The target was a leucine-rich repeat protein from Enterobacteriaceae.

Target sequence: MFDLIKHLNEKNIDYTVSDIGNITVFGDLHLRNRGVDALPNNLTVGGRLDLSGNPITKLPESLSVYHTLDLCDSCITEIPDNLEVVEGDLLLCYTPITRLPDNLEVGGDLRISDTPITTLPENLFVRGVLCVRGTRITKLPESLIAAAVIW

Starting minibinder sequence: SSDIMRLAGKELFLGPKDMQALRRIRKKYKGDEEEADRKGFKYIRKQMRKQHGPDVDLPDEPKDEEERRRQQSMMRLFFKENFKDLQ

Here is the predicted structure of the unmutated complex.
Amino acid sequence: MFDLIKHLNEKNIDYTVSDIGNITVFGDLHLRNRGVDALPNNLTVGGRLDLSGNPITKLPESLSVYHTLDLCDSCITEIPDNLEVVEGDLLLCYTPITRLPDNLEVGGDLRISDTPITTLPENLFVRGVLCVRGTRITKLPESLIAAAVIW
Amino acid sequence: SSDIMRLAGKELFLGPKDMQALRRIRKKYKGDEEEADRKGFKYIRKQMRKQHGPDVDLPDEPKDEEERRRQQSMMRLFFKENFKDLQ
Repeated sequence: MFDLIKHLNEKNIDYTVSDIGNITVFGDLHLRNRGVDALPNNLTVGGRLDLSGNPITKLPESLSVYHTLDLCDSCITEIPDNLEVVEGDLLLCYTPITRLPDNLEVGGDLRISDTPITTLPENLFVRGVLCVRGTRITKLPESLIAAAVIW
Repeated sequence: SSDIMRLAGKELFLGPKDMQALRRIRKKYKGDEEEADRKGFKYIRKQMRKQHGPDVDLPDEPKDEEERRRQQSMMRLFFKENFKDLQ
């Protein structure tokens, strides 16, 4: 099992832990191809969170990422309703994910290329570009908000 | 309430009195986020030096604009996560 605190200490990454165990990482957290199978609940990452190429299948509850969340080439099958990506992109390319949460909001681009997703939630909000190339999506929701859509 | 902070390779314990002091700083400079961040980091640096000595790698003034932004971003996130009622 992946040990986040051990990793943070070994890499001299600045963080805090509250008295109830909530972890805040102040900057970027680069975990590409690190065998990450899980992360603790209520994790906050002040920068980019790179989880690409990991066996993780589920994100923790109440994950907050202030910049880009990269899950490409991971094993993610779902996105929790309370995921927050504040200012960056949400990258889900080449994952087995089949659906997105009903009220997902992405502060940058949303990339779901080469996933088995067939439908998008009606209230999807994407400040930037929505990339759906290589999905099974045939119809966009009427209430979709995105700056552009790439097929 | 208390936090354990890892900063500049060292552990800092922020006990209830420290958290109260940081909370008071955030309240005092409500509406002036830059000053709140600056004063908050100054408090953190003081506690780091108290717990680990004067040679801790946290200079009195940021050496450049990148360091200044990093300190501000850290404190802003710290305040947001620990004092949510003050947002």

All structures and binding outcomes described here were computational predictions, and none was measured.

The first design made the replacement Q72→K in the binder's third helix. I'd call it a heavy loser for predicted binding against the baseline, meaning the best design so far, here the starting sequence. Q72 had no steady contact with the target, yet with lysine the binder could no longer be placed with confidence. The contacts did not explain this sensitivity.

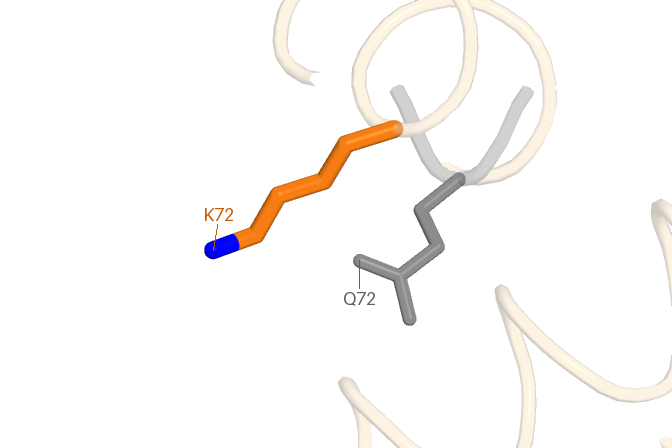
Q72→K is shown with no target residue near enough to draw, in a close-up scheme of gray for the old side chain, orange for the new and blue for target residues. These views use one predicted model apiece and draw its polar contacts as dashes; the text goes by what most predictions agree on, which may be fewer bonds.

With L77→E installed in the same helix, the binder was predicted to be far inferior. L77 had nestled against the target's T24, F26, T44 and Y66, and the glutamate version had no reliable docking position. A patch of aromatic rings and threonine methyl groups suits leucine, whereas a carboxylate would probably have given up its water there for little in return.

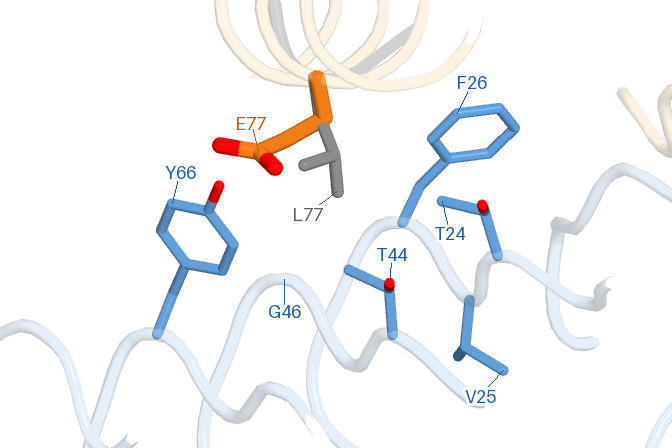
L77→E is overlaid on the baseline's pose, with target residues including T24, F26, T44 and Y66.

Under G9→Q, in the loop after the binder's first strand, the modelled interface became much weaker. G9 had only grazed the target's N12, and with glutamine the binding arrangement became uncertain. So faint a contact explained little. The loop may have needed a backbone conformation that glycine adopts easily, or had no room for a side chain.

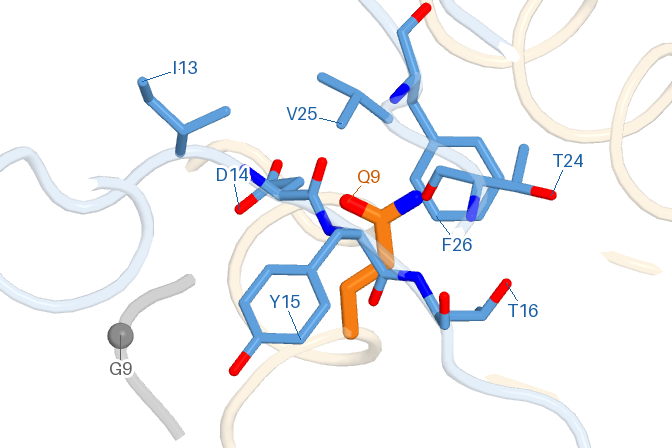
G9→Q is overlaid on the baseline's pose, with the target's I13 to T16 and T24 to F26.

The model suggested that E81→V, in the third helix, left affinity much higher than before. E81 had both hydrogen-bonded to the target's T44 and rested against it. Valine kept the packing without the bond, and elsewhere the binder's D3 came to lie against the target's S18. A compact nonpolar group probably suited the threonine's methyl better than a long, charged one did. This design became the baseline.

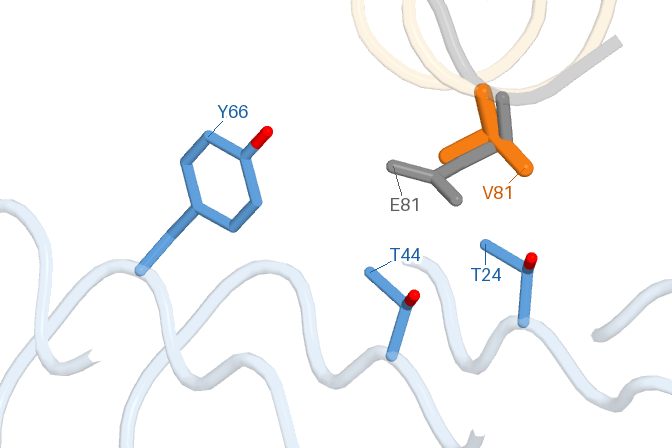
E81→V is shown beside the target's T24, T44 and Y66.

I'd call D3→F, on the binder's first strand, neutral for predicted binding. D3 had leaned on the target's S18 and hydrogen-bonded to the backbone of its D19, at the price of bringing two negative charges close together. Phenylalanine kept the S18 contact and shed both the bond and the repulsion.

Elsewhere, the binder's S2 gained a hydrogen bond to the target's D19, while its M5 lost contact with the target's F26 and its A8 lost a bond to the target's D14. These changes may have cancelled out, and D3 stayed.

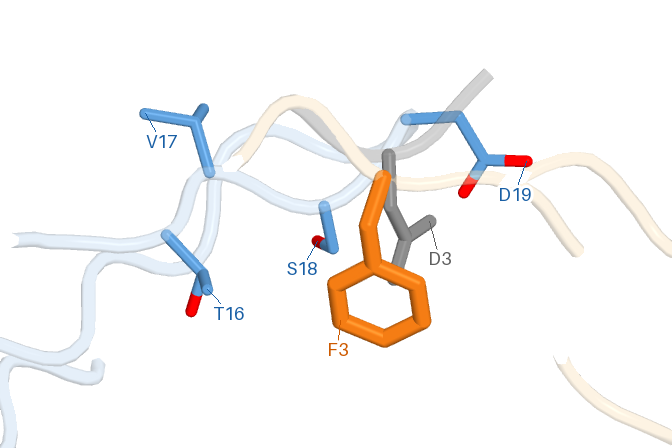
D3→F is shown with the target's T16, V17, S18 and D19.

With R6→N installed on the same strand, the binder was predicted to be superior. R6 had reached out to hydrogen-bond with the target's N9 and N12, and had lain against its N9 and Y15. Asparagine gave up N9 and N12, kept the packing and backbone pairing with Y15, and added another hydrogen bond to that tyrosine. The binder's S2 also gained a bond to the target's D19, while its D3 drew away from the target's S18.

A short polar side chain working close to the paired strands may have cost less to hold in place than a long, flexible arginine. N6 joined V81 in the baseline.

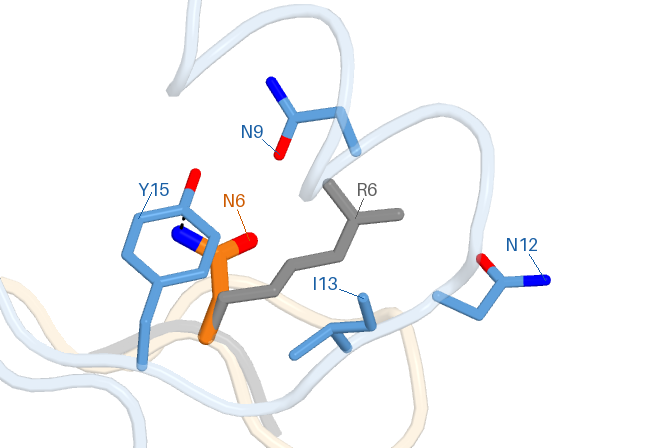
R6→N is shown with the target's N9, N12, I13 and Y15.

Under I4→T, also on the first strand, the computed interface became neither stronger nor weaker. Both residues made the same backbone hydrogen bond with the target's V17. The position apparently contributed through its main chain, and threonine, branched like isoleucine, is also well suited to a strand. The baseline kept I4.

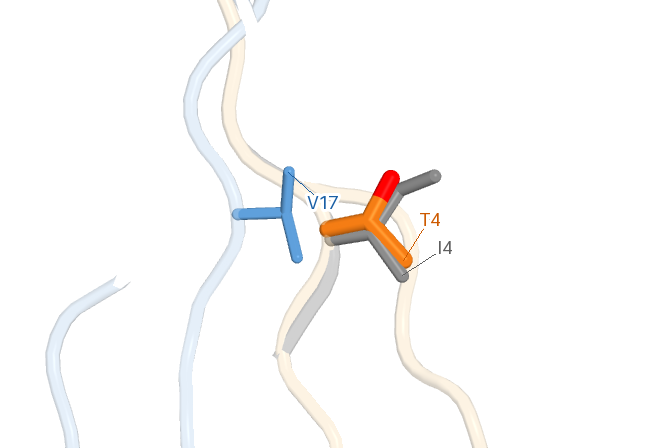
I4→T is shown next to the target's V17.

The model suggested that K80→R, in the third helix, left affinity about where it was. In the baseline K80 only brushed the target's Y66, whereas arginine settled against it. A flat guanidinium group can lie well on an aromatic ring, but the closer contact brought no clear benefit, and K80 was retained.

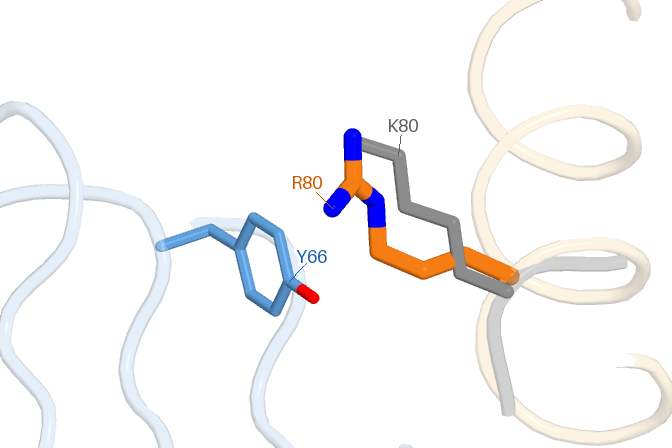
K80→R is shown next to the target's Y66.

I'd call V81→Q a loser by a wide margin for predicted binding. Glutamine still lay against the target's T44, as valine had, but the binder's L77 lost its own contact with that threonine. Since glutamate had also done much worse than valine here, charge alone seemed an insufficient explanation. A long side chain with a polar tip probably fitted poorly, and in this case may have disturbed the neighboring leucine.

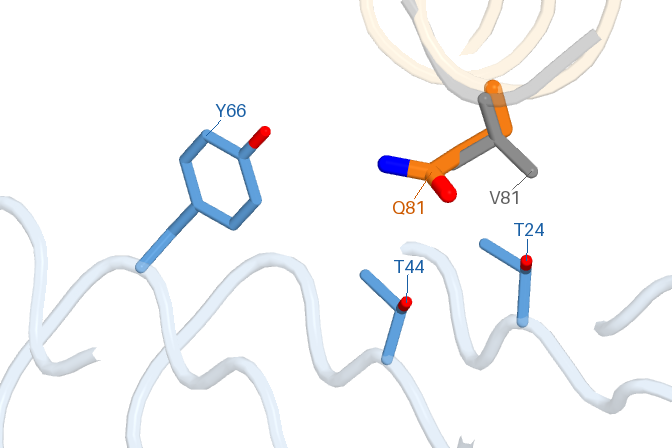
V81→Q is shown with the target's T24, T44 and Y66.

With N6→D installed, the binder was expected to be far inferior. N6 had packed and hydrogen-bonded with the target's Y15, and the aspartate design found no dependable pose. The two side chains are nearly the same size, so the likely cause was chemical. Aspartate lacks the hydrogen-bond donor that both asparagine and arginine offer, and it brought a negative charge toward a stretch of target already carrying D14 and D19.

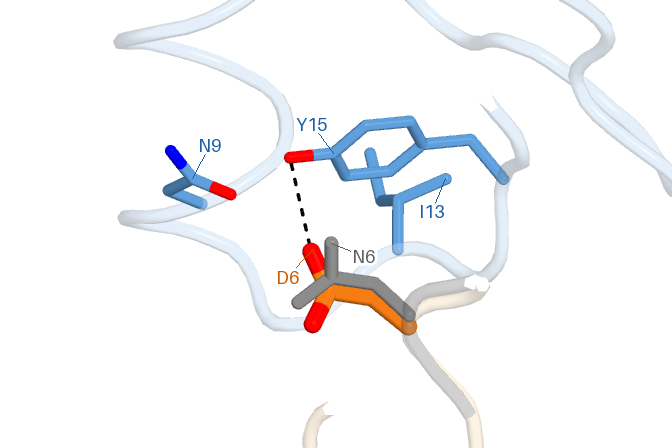
N6→D is shown with the target's N9, I13 and Y15.

Under R70→N, in the third helix, the modelled interface became weaker. R70 had formed a salt bridge with the target's D14, while asparagine made no lasting contact with the target. Being shorter and uncharged, it presumably could neither reach the carboxylate nor complement it. The replacement that had helped at binder position 6 thus hurt where the arginine had an acidic partner.

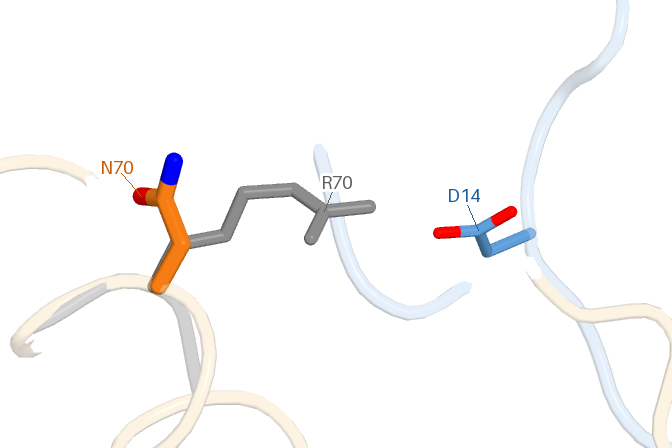
R70→N is shown with the target's D14.

The model suggested that L77→A left affinity far lower than before. The leucine's fit against the target's T24, F26, T44 and Y66 gave way to a complex that could not be modelled with confidence. Alanine favors helices and adds no charge, so the result pointed to lost nonpolar bulk. A lone methyl group probably could not cover this patch.

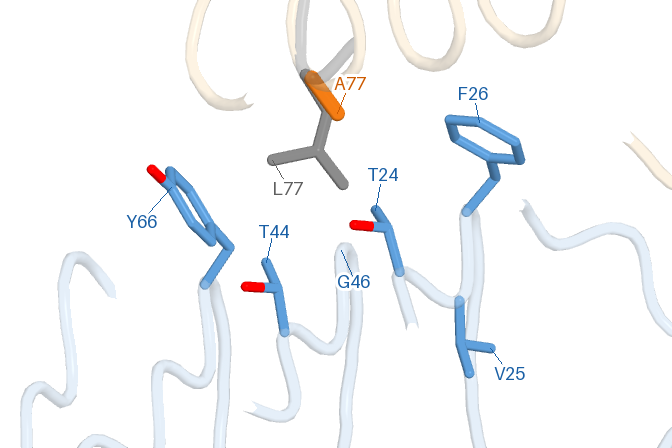
L77→A is overlaid on the baseline's pose, with target residues including T24, F26, T44 and Y66.

I'd call M5→Y, on the first strand, a heavy loser for predicted binding. M5 had lain against the target's T16 and F26, and with tyrosine no convincing binding arrangement emerged. Methionine is slender and can bend to fit between neighbors. A rigid ring tipped with a hydroxyl may have been too wide or too polar for that space.

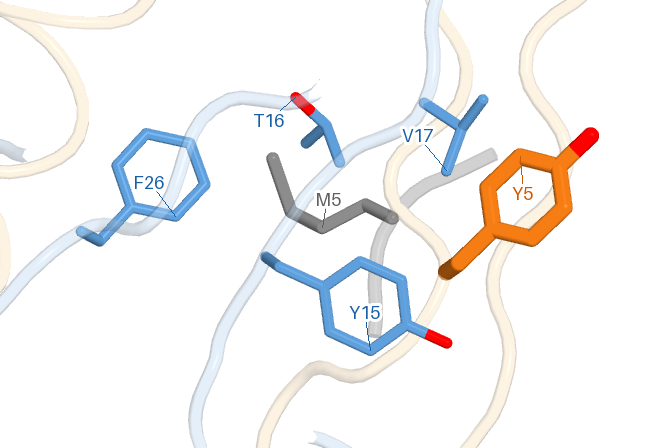
M5→Y is shown with the target's Y15, T16, V17 and F26.

With M74→Y installed in the third helix, the binder was predicted to be much poorer. M74 had rested on the target's F26, and the tyrosine version could not be docked reliably. Aromatic rings often pair well, but the binder's M5, L77 and F78 already gathered around this phenylalanine, and another ring may have overcrowded them.

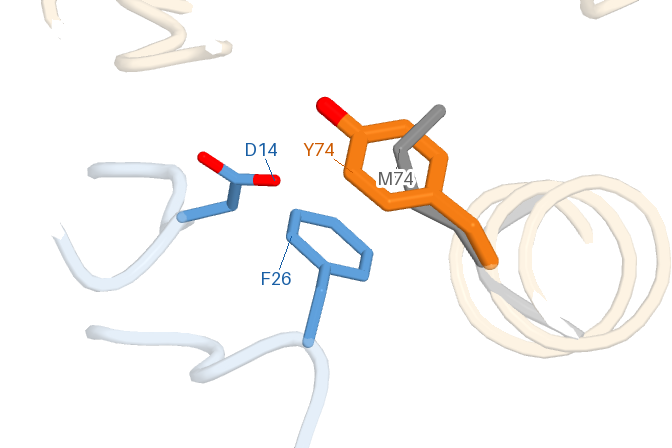
M74→Y is shown with the target's D14 and F26.

Under S2→K, in the loop before the first strand, the computed interface became weaker. S2 had held the target's D19 through backbone hydrogen bonds, whereas lysine made only glancing contact, with no salt bridge despite the opposite charges. The binder's D3 instead touched the target's S18 and bonded to the D19 backbone, putting the two acids close together. A small residue at position 2 seemed to let the end of the strand sit more favorably.

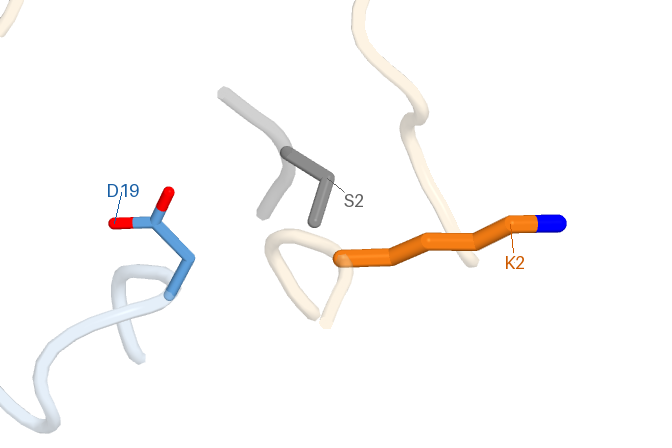
S2→K is shown with the target's D19.

The model suggested that D3→L left affinity higher than before. In the baseline, D3 only skimmed the target's T16, V17, S18 and D19, while leucine packed against T16. It probably helped by covering the nonpolar part of that threonine and removing an acid from near D19. Phenylalanine had also removed the charge, on an earlier baseline, without a gain, so shape likely mattered too. L3 was carried forward with N6 and V81.

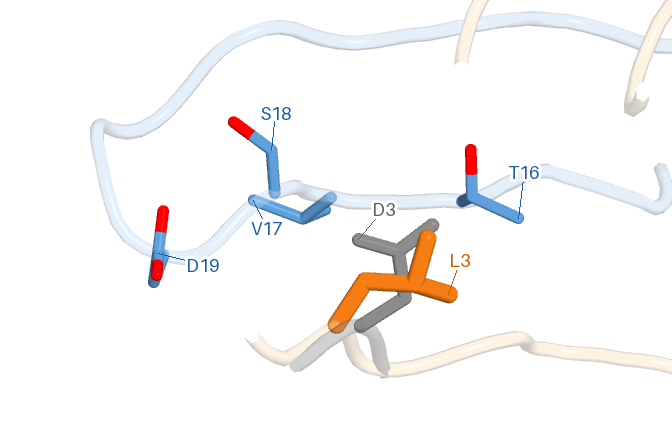
D3→L is shown with the target's T16, V17, S18 and D19.

I'd call L7→N, on the first strand, a loser by a large margin for predicted binding. L7 had made only marginal contact with the target's D14, yet asparagine left the binder's placement in doubt. That contact did not account for the loss. Leucine may have supported the binder's own fold, and asparagine is generally less comfortable in a strand.

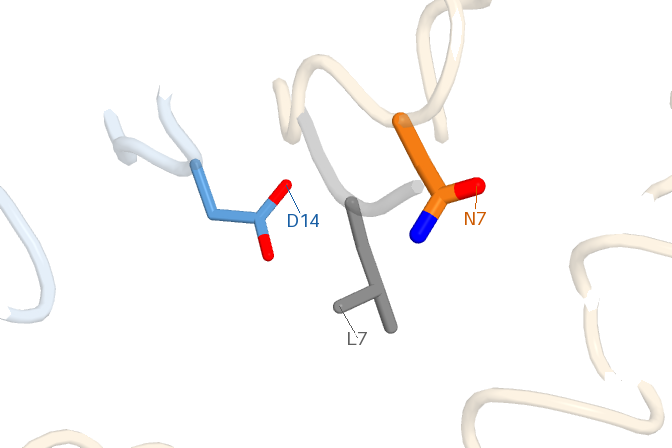
L7→N is shown with the target's D14.

With L77→S installed, the binder was expected to be far inferior. Where leucine had spanned the target's T24, F26, T44 and Y66, small, polar serine yielded no trustworthy pose. Together with the glutamate and alanine results, this suggested that the site needed both size and nonpolar character.

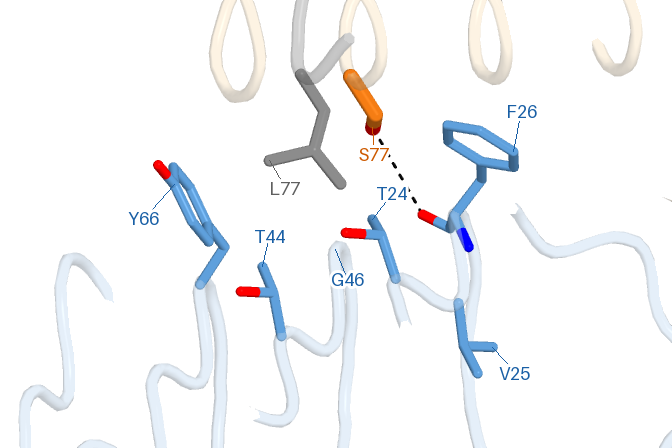
L77→S is overlaid on the baseline's pose, with target residues including T24, F26, T44 and Y66.

Under V81→A, the modelled interface became weaker. Valine had sat against the target's T44, while alanine lost that contact and only just reached the target's T24. The penalty was milder than with glutamine, consistent with a site that preferred a compact nonpolar residue but needed more than a methyl group to fill it. V81 stayed.

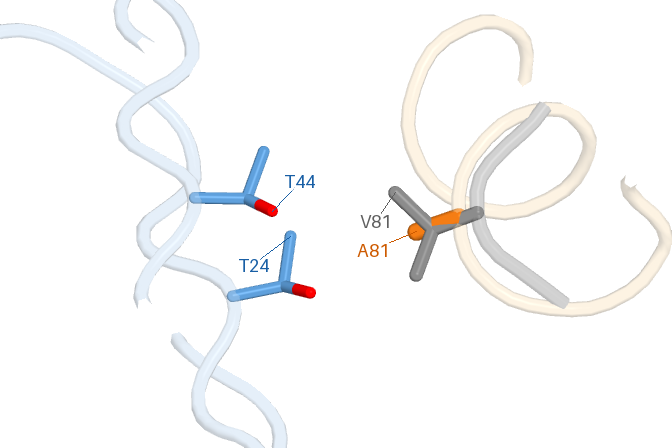
V81→A is shown with the target's T24 and T44.

The best design overall combined D3→L, R6→N and E81→V. It was predicted to bind far better than the starting design, with a confidently modelled interface.

Final sequence: SSLIMNLAGKELFLGPKDMQALRRIRKKYKGDEEEADRKGFKYIRKQMRKQHGPDVDLPDEPKDEEERRRQQSMMRLFFKVNFKDLQ

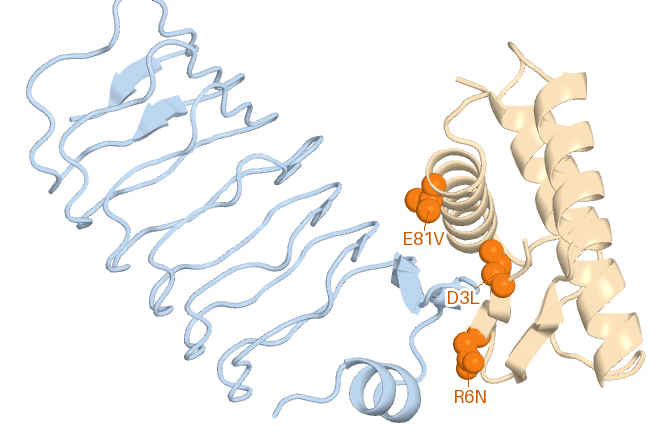
The whole final complex is shown with the target in pale blue, the binder in pale orange and the side chains that differ from the start as orange spheres.

The predictions favored a binder that paired a strand with the target's Y15 to D19 and laid a helix over its T24, F26, T44 and Y66. Along the strand, the binder's S2, I4 and N6 made backbone hydrogen bonds with the target's D19, V17 and Y15 respectively, and the backbone of A8 bonded to the target's D14. The preferred side chains were a small serine at position 2, leucine at 3 against the target's T16, flexible methionine at 5 against its T16 and F26, and neutral asparagine at 6 against its Y15. Position 4 accepted isoleucine or threonine.

On the helix, the predictions favored a full-sized nonpolar leucine at binder position 77, methionine at 74 against the target's F26, compact valine at 81 against its T44, and arginine at 70 to pair with its D14. The binder's F78 also lay against the target's T16 and F26 but was never varied, and position 80 took lysine or arginine about equally well.

The predictions argued against acids at binder positions 3, 6, 77 and 81, tyrosine at 5 or 74, lysine at 2, glutamine at 81, and shrinking 70, 77 or 81. They also favored keeping the binder's L7, G9 and Q72, where the replacements tried were very costly even though the original residues touched the target little or not at all.